Scientist: The target is an EscE/YscE/SsaE family type III secretion system needle protein co-chaperone from Candidatus Competibacteraceae.

Its sequence is MTSPQTAHCFPLEDELQADGQGVLRRLLLEDLSQQAAQIKRVLDGGVAPAEFERVYNLHNAINAAATVVEKVWQRFHPA

The starting nanobody, numbered sequentially along the chain, is DVQLQASGGGSVQAGGSLRLSCVASQNILSMIWLGWYRQVPGSQRERVALIVGGRTDLAGSVEGRFTISRDNAKNSIYLQMNNLKPEDSAVYYCRAASDKAYWGQGTQVTVSS

A model of the two together, with the target as the first chain:
């Protein structure tokens, strides 16, 4: 059972705010993209029915995290 | 909560080397990113090095001289500092982040001419 977290302050917000050159953003997005690709290969190769929902939810969570990283960074560094 | 204990600072002459260590009270595999920062009095903390997954980055001012690494079995993060310059003198802090961000208490590095 996962507990919902109240989003008072995304724990990376201060670091993403300080990340003017986008180094932290790039490293995070590259890592998340690699993780998503690995999970997708698992899903495409088939998972046991008992594991499918867990693996699928993990894939969705990784993609959502990538979206959050990009949106938070852009909020502090508008073009 | 994760506790971070930084150590390995000291006084060295320019051109010398130091290795900083940071031991975490919990498994560092669960951390989103790990890093080393430094601060001189009157300035903001500056990011020196990062690890995110298997990827690392070093600030331009220390690239080629410093190396960040980790030992997951020892729950430890390291900063190897070579060819130290007086400009590297600072309090060095390790940081680990997951759903929360944690700081070590810092270790002083002093580089004399």
């Amino acid at each position: 059972m996962t507990s919902p977290q109240t989003a008072h302050c995304f724990p990376l917000e201060d670091e993403l705010q300080a990340d003017g050159q986008g180094v932290l953003r790039r490293l995070l997005l590259e890592d998340l993209s690699q993780q998503a690709a690995q999970i997708k290969r698992v899903l495409d190769g088939g998972v046991a029915p008992a594991e499918f929902e867990r693996v699928y939810n993990l894939h969705n969570a990784i993609n959502a995290a990538a979206t959050v990283v990009e949106k938070v960074w852009q909020r502090f560094h508008p073009a | 909560d994760v506790q971070l204990q930084a150590s390995g600072g000291g006084s060295v002459q320019a051109g010398g080397s130091l290795r900083l260590s940071c031991v975490a009270s919990q498994n560092i595999l669960s951390m989103i990113w790990l890093g080393w920062y430094r601060q001189v009095p009157g300035s903001q903390r500056e990011r020196v090095a990062l690890i995110v997954g298997g990827r690392t980055d070093l600030a331009g001012s220390v690239e080629g001289r410093f190396t960040i690494s980790r030992d997951n079995a020892k729950n430890s993060i390291y900063l190897q500092m070579n060819n130290l310059k007086p400009e590297d003198s600072a309090v060095y802090y390790c940081r680990a982040a997951s759903d929360k961000a944690y700081w070590g208490q810092g270790t002083q590095v002093t580089v004399s001419s």

Colleague: The structures and binding effects are all predictions, so they may be mistaken.

Scientist: What happens with R55N/A97L in the nanobody?

Colleague: This candidate is predicted to bind more tightly and becomes the best design so far. In CDR3, Ala97 has no lasting contact, whereas Leu97 reaches the target's Pro11, Leu12 and Glu15. In CDR2, Asn55 keeps the arginine's hydrogen bond to target Gln34 but gives up its contacts with Leu27 and Glu30. The binder also loses Trp33's contact with Leu12 and Tyr37's hydrogen bond to Glu15. Leucine covering a nonpolar patch is a plausible source of the gain, though the substitutions arrive together.

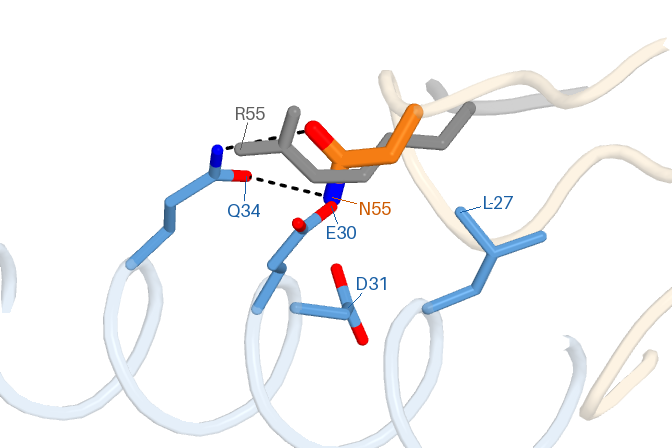
R55N is shown near target Leu27, Glu30, Asp31 and Gln34, with the old side chain gray, the new one orange and the target's residues blue. Here and below, any dashes link polar atoms that lie close in one sampled model; the description keeps to bonds found in a majority of the models.

Scientist: What about W33F, in CDR1?

Colleague: It ranks far higher and is carried forward. Phe33 rests against target Glu15 and Leu24, just as tryptophan does, and the binder's framework Arg47 gains contact with target Val23. Those contacts hardly explain so large a gain, but the smaller ring may let the surfaces settle together better.

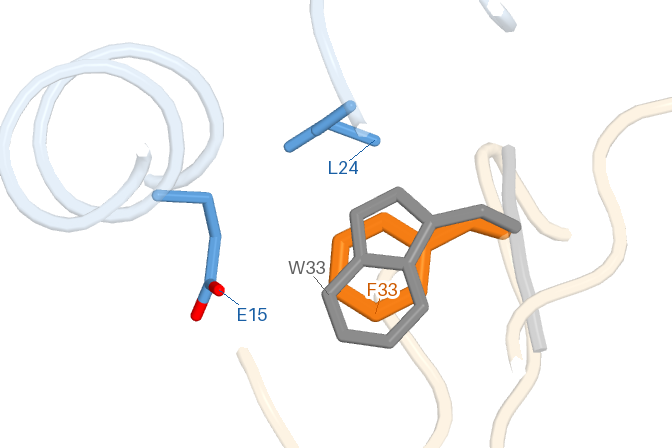
W33F is shown with target Glu15 and Leu24.

Scientist: And L50F/D99V on top of that?

Colleague: The pair is computed to be strongly unfavorable, so it is dropped. In CDR2, Leu50 sits against target Leu24 and Leu27, and Phe50 adds Val23. Its neighbors shift, though: Val52 loses target Asp31, Asn55 trades its Gln34 hydrogen bond for contact with Leu27, and Arg47 leaves Val23. New polar links from the binder's Tyr37 and Arg47 to Glu15 evidently don't compensate. Position 99 only grazes target Pro11 either way, so I suspect the bulky ring disturbs the fit.

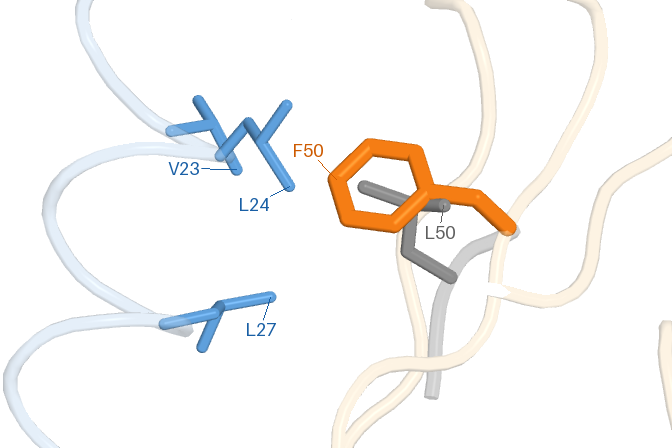
L50F is shown with target Val23, Leu24 and Leu27.

Scientist: What does D99N do by itself?

Colleague: The ranking is essentially unchanged, and Asp99 stays. Both side chains merely brush target Pro11, which suggests that the negative charge at this CDR3 position matters little.

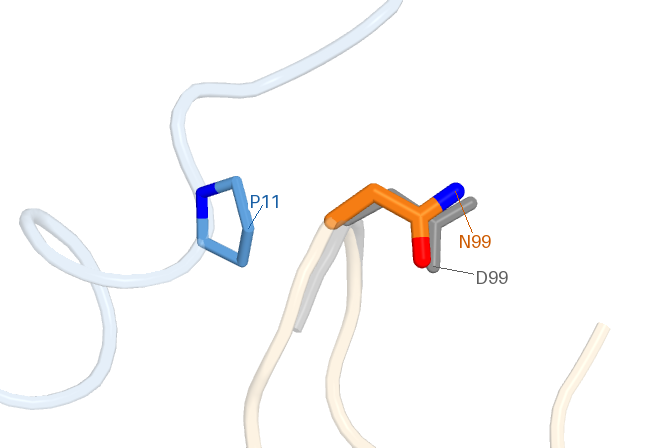
D99N is shown beside target Pro11.

Scientist: How does L97T/S98T/D99L/K100R fare, all in CDR3?

Colleague: It is predicted to bind much more weakly and is set aside. Thr97 loses leucine's hold on target Pro11, Leu12 and Glu15. Thr98 loses a faint contact with Pro11, while positions 99 and 100 remain marginal. The binder's Tyr37 and Arg95 gain interactions with Glu15, but Asn55 loses its hydrogen bond, Arg47 leaves Val23 and Asp57 leaves Leu27. Threonine is probably too short and polar to replace Leu97, although the other substitutions may contribute.

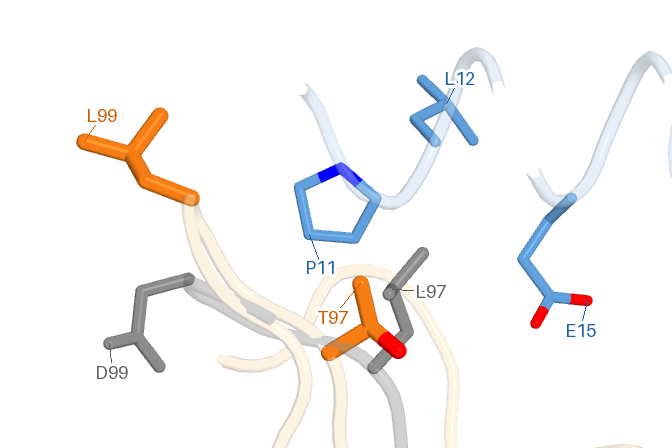
L97T and D99L are shown with target Pro11, Leu12 and Glu15.

Scientist: What about A101P, further along that loop?

Colleague: It ranks about level and isn't adopted. Ala101 skims target Pro11 and Glu15, and proline skims only Glu15. The loop seems to tolerate proline's restricted backbone without profiting from it.

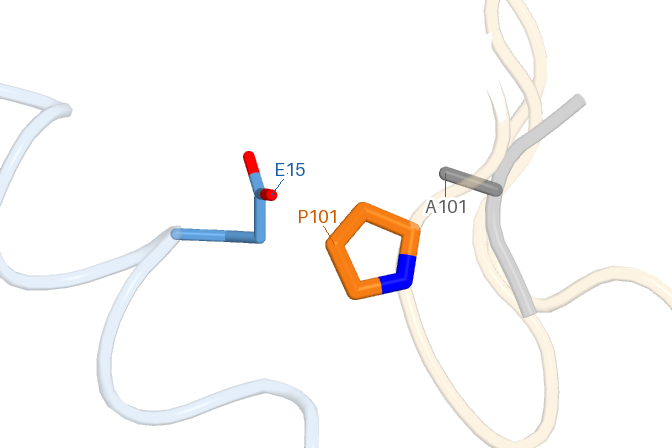
A101P is shown near target Glu15.

Scientist: Suppose the candidate is F33M/D57V/K100V/A101M.

Colleague: That ranks far lower and is discarded. It has no reliably predicted binding position, so I can only describe what is replaced. Phe33 lies against target Glu15 and Leu24. Asp57, in CDR2, touches target Val23 and Leu27 and forms a salt bridge with Arg26, which valine cannot do. Positions 100 and 101 are peripheral, making the other two the likelier causes.

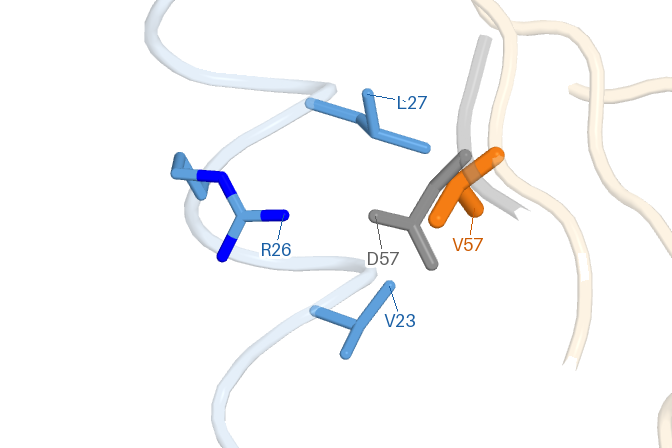
D57V is shown with target Val23, Arg26 and Leu27.

Scientist: And N55V/A101P?

Colleague: The combination is computed to be unfavorable and isn't kept. Pro101 again just skims target Glu15, and since it is neutral alone, suspicion falls on Val55. Valine touches target Leu27, Glu30 and Asp31 but loses the hydrogen bond to Gln34. A nonpolar group beside acidic side chains is probably a poor exchange for that bond.

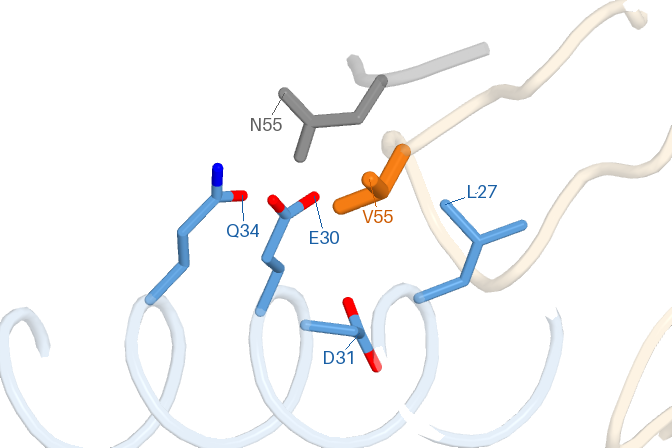
N55V is shown with target Leu27, Glu30, Asp31 and Gln34.

Scientist: What if D57G removes a side chain altogether?

Colleague: The nanobody is predicted to bind more weakly, so Asp57 remains. Glycine loses the salt bridge to target Arg26 and has only faint contact with Val23 and Leu27. The binder's Arg47 also leaves Val23, although Tyr37 gains a hydrogen bond to Glu15. Aspartate appears to contribute through both charge and packing.

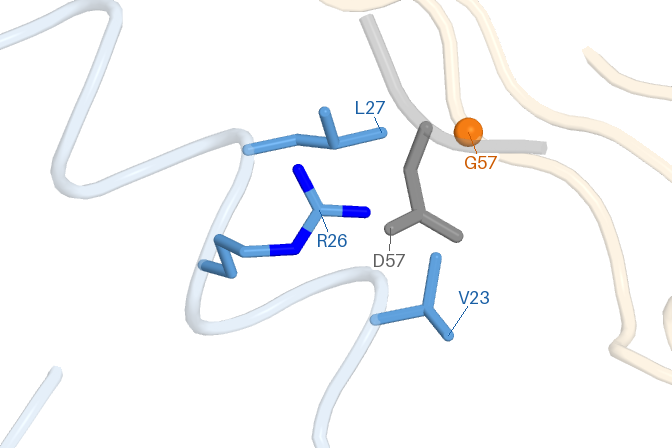
D57G is shown with target Val23, Arg26 and Leu27.

Scientist: Does M31F, in CDR1, make a difference?

Colleague: There is no appreciable change in rank, and Met31 stays. Neither side chain makes lasting contact with the target, so the added ring apparently has nothing to engage.

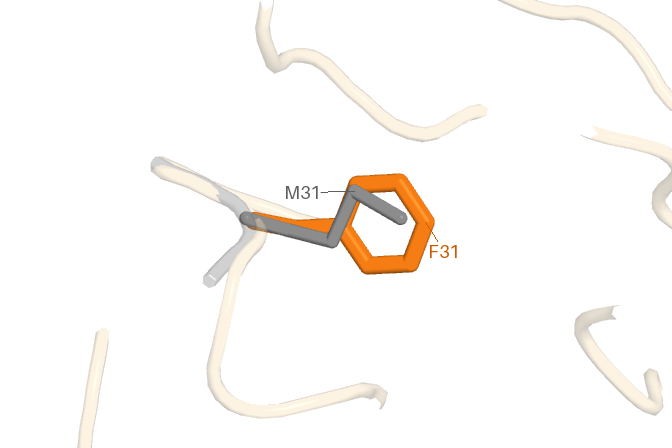
M31F is shown, with no target residue close enough to draw.

Scientist: How about D57F?

Colleague: This one ranks lower and is dropped. Phe57 keeps contact with target Val23 but loses Leu27 and the Arg26 salt bridge. The binder's Arg47 also parts from Val23, and Leu50 from Leu24. With glycine and phenylalanine both falling short, the position seems to favor a compact acidic side chain.

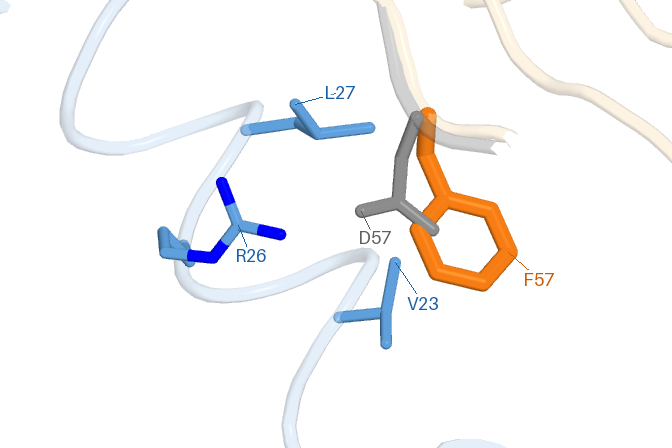
D57F is shown with target Val23, Arg26 and Leu27.

Scientist: What comes of K100R/A101P?

Colleague: Predicted binding is about the same, and the best design so far stands. Arg100 keeps lysine's charge and its glancing contact with target Pro11. Pro101, like alanine, only skirts Pro11 and Glu15 here.

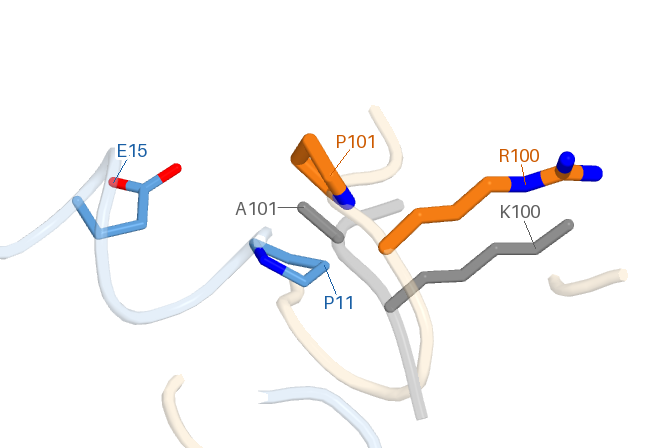
K100R and A101P are shown with target Pro11 and Glu15.

Scientist: And L34M/G54S/S98G/A101P, spread over all three CDRs?

Colleague: Together they are computed to be favorable, and this becomes the best design so far. The contacts don't explain why. Binder position 34 stays clear of the target, and Ser54 brushes target Gln34 where glycine brushes Asp31. Gly98 loses a faint contact with Pro11, while Pro101 keeps one with Pro11 but not Glu15. Loop shape or internal packing may improve, but no single substitution can be credited.

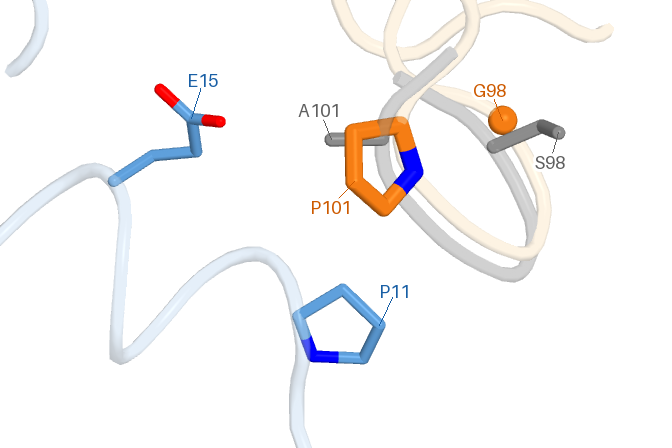
S98G and A101P are shown with target Pro11 and Glu15.

Scientist: From there, what does L50M/V52R/N55H/D57E do to CDR2?

Colleague: It is predicted to bind far more weakly and isn't carried forward. No dependable arrangement of the complex emerges, so the new contacts are unknown. In the best design so far, Leu50 meets target Leu24 and Leu27, and Val52 meets Leu27, Leu28 and Asp31. Asn55 bonds to target Gln34, and Asp57 pairs with Arg26. A long, charged arginine may fit badly against those leucines, and even glutamate changes the reach of the acid, but the effects can't be separated.

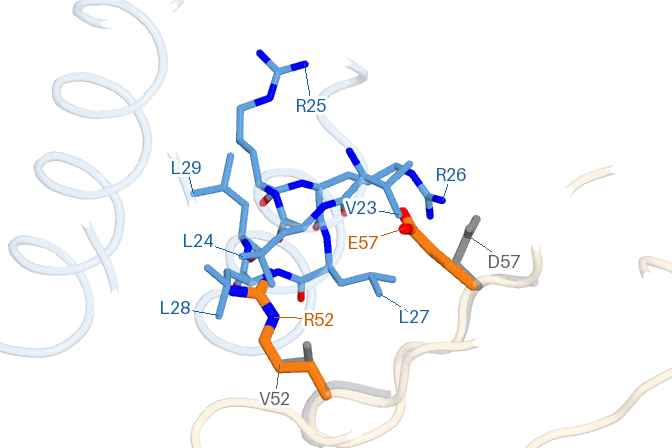
V52R and D57E are shown with target Val23 through Leu29, with the variant laid onto the earlier design's pose.

Scientist: What about L29S/M31F/G98S/D99N?

Colleague: The candidate ranks about the same and isn't adopted. Binder positions 29, 31 and 98 have no persistent target contact before or after, and position 99 still only grazes Pro11. Restoring Ser98 at no apparent cost hints that Gly98 isn't essential, though the other substitutions could mask an effect.

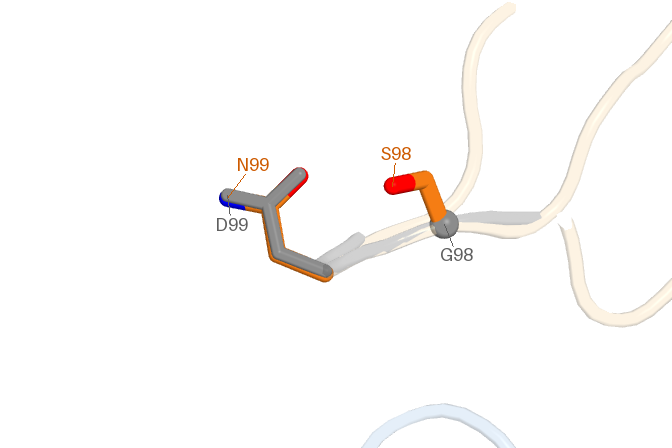
G98S and D99N are shown, with no target residue close enough to draw.

Scientist: How does F33M/L50W/V52L/D57Q compare?

Colleague: It ranks much lower and is rejected. Again, its placement on the target is too uncertain to assign contacts. The original residues cover target Glu15, Val23, Leu24, Leu27, Leu28 and Asp31. Tryptophan and leucine may crowd that surface, methionine lacks Phe33's flat ring, and neutral glutamine cannot form a salt bridge with Arg26. Any of these could contribute.

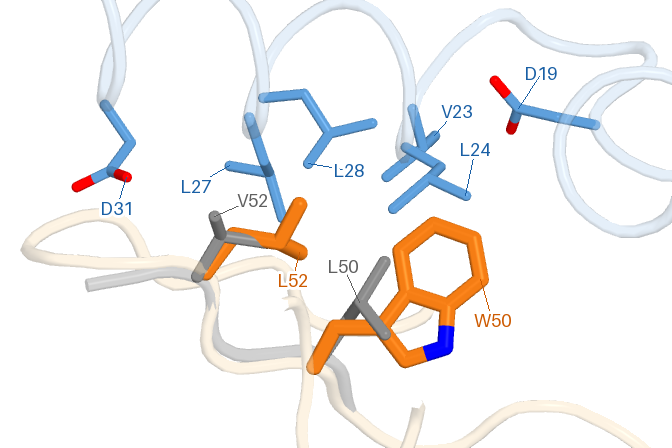
L50W and V52L are shown with target Asp19, Val23, Leu24, Leu27, Leu28 and Asp31, with the variant laid onto the earlier design's pose.

Scientist: And F33K/N55Q?

Colleague: This pair is computed to be unfavorable and is left out. Lys33 forms a salt bridge with target Glu15 but gives up the ring's packing against Glu15 and Leu24, and the binder's Leu97 loses Leu12. Gln55 keeps the Gln34 hydrogen bond and adds contacts with target Leu27, Glu30 and Asp31. Lost nonpolar packing probably outweighs the new charge pair, although neither substitution is seen alone.

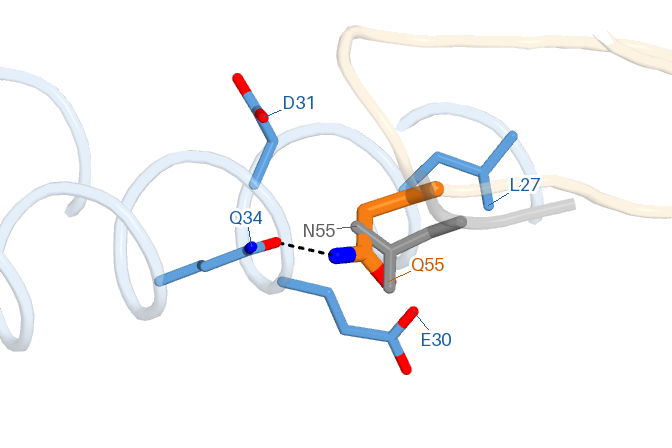
N55Q is shown with target Leu27, Glu30, Asp31 and Gln34.

Scientist: Which design is best overall?

Colleague: The one carrying W33F/L34M/G54S/R55N/A97L/S98G/A101P. It ranks far above the starting nanobody, and its interface is predicted with confidence.

Its sequence is DVQLQASGGGSVQAGGSLRLSCVASQNILSMIFMGWYRQVPGSQRERVALIVGSNTDLAGSVEGRFTISRDNAKNSIYLQMNNLKPEDSAVYYCRALGDKPYWGQGTQVTVSS

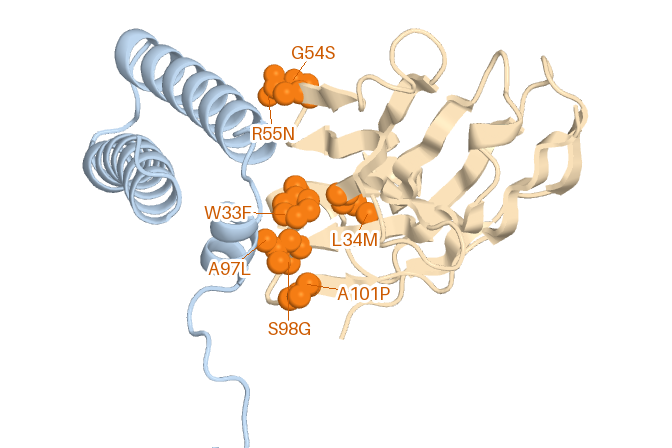
The whole final complex is shown with the target pale blue, the binder pale orange and the side chains that differ from the start as orange spheres.

Scientist: So what does this target want from a binder?

Colleague: The predictions favor closely fitting nonpolar side chains against its helices. The binder's Phe33 covers target Glu15 and Leu24, doing much better than tryptophan, and Leu97 covers Pro11, Leu12 and Glu15. Leu50 and Val52 lie along target Leu24, Leu27 and Leu28, while Arg47 leans on Val23.

Around that packing, they favor specific polar partners: a short acid at binder position 57 for target Arg26, a hydrogen-bonding side chain such as Asn55 for Gln34, and the retained Arg95 for Glu15. Binder positions 29, 31 and 98 to 101 appear more tolerant.

The predictions argue against removing the acid at 57 or putting valine at 55. Less certainly, because those substitutions come in groups, they discourage extra bulk at 50 and 52, a short polar residue at 97, and giving up the ring at 33, even for a salt bridge.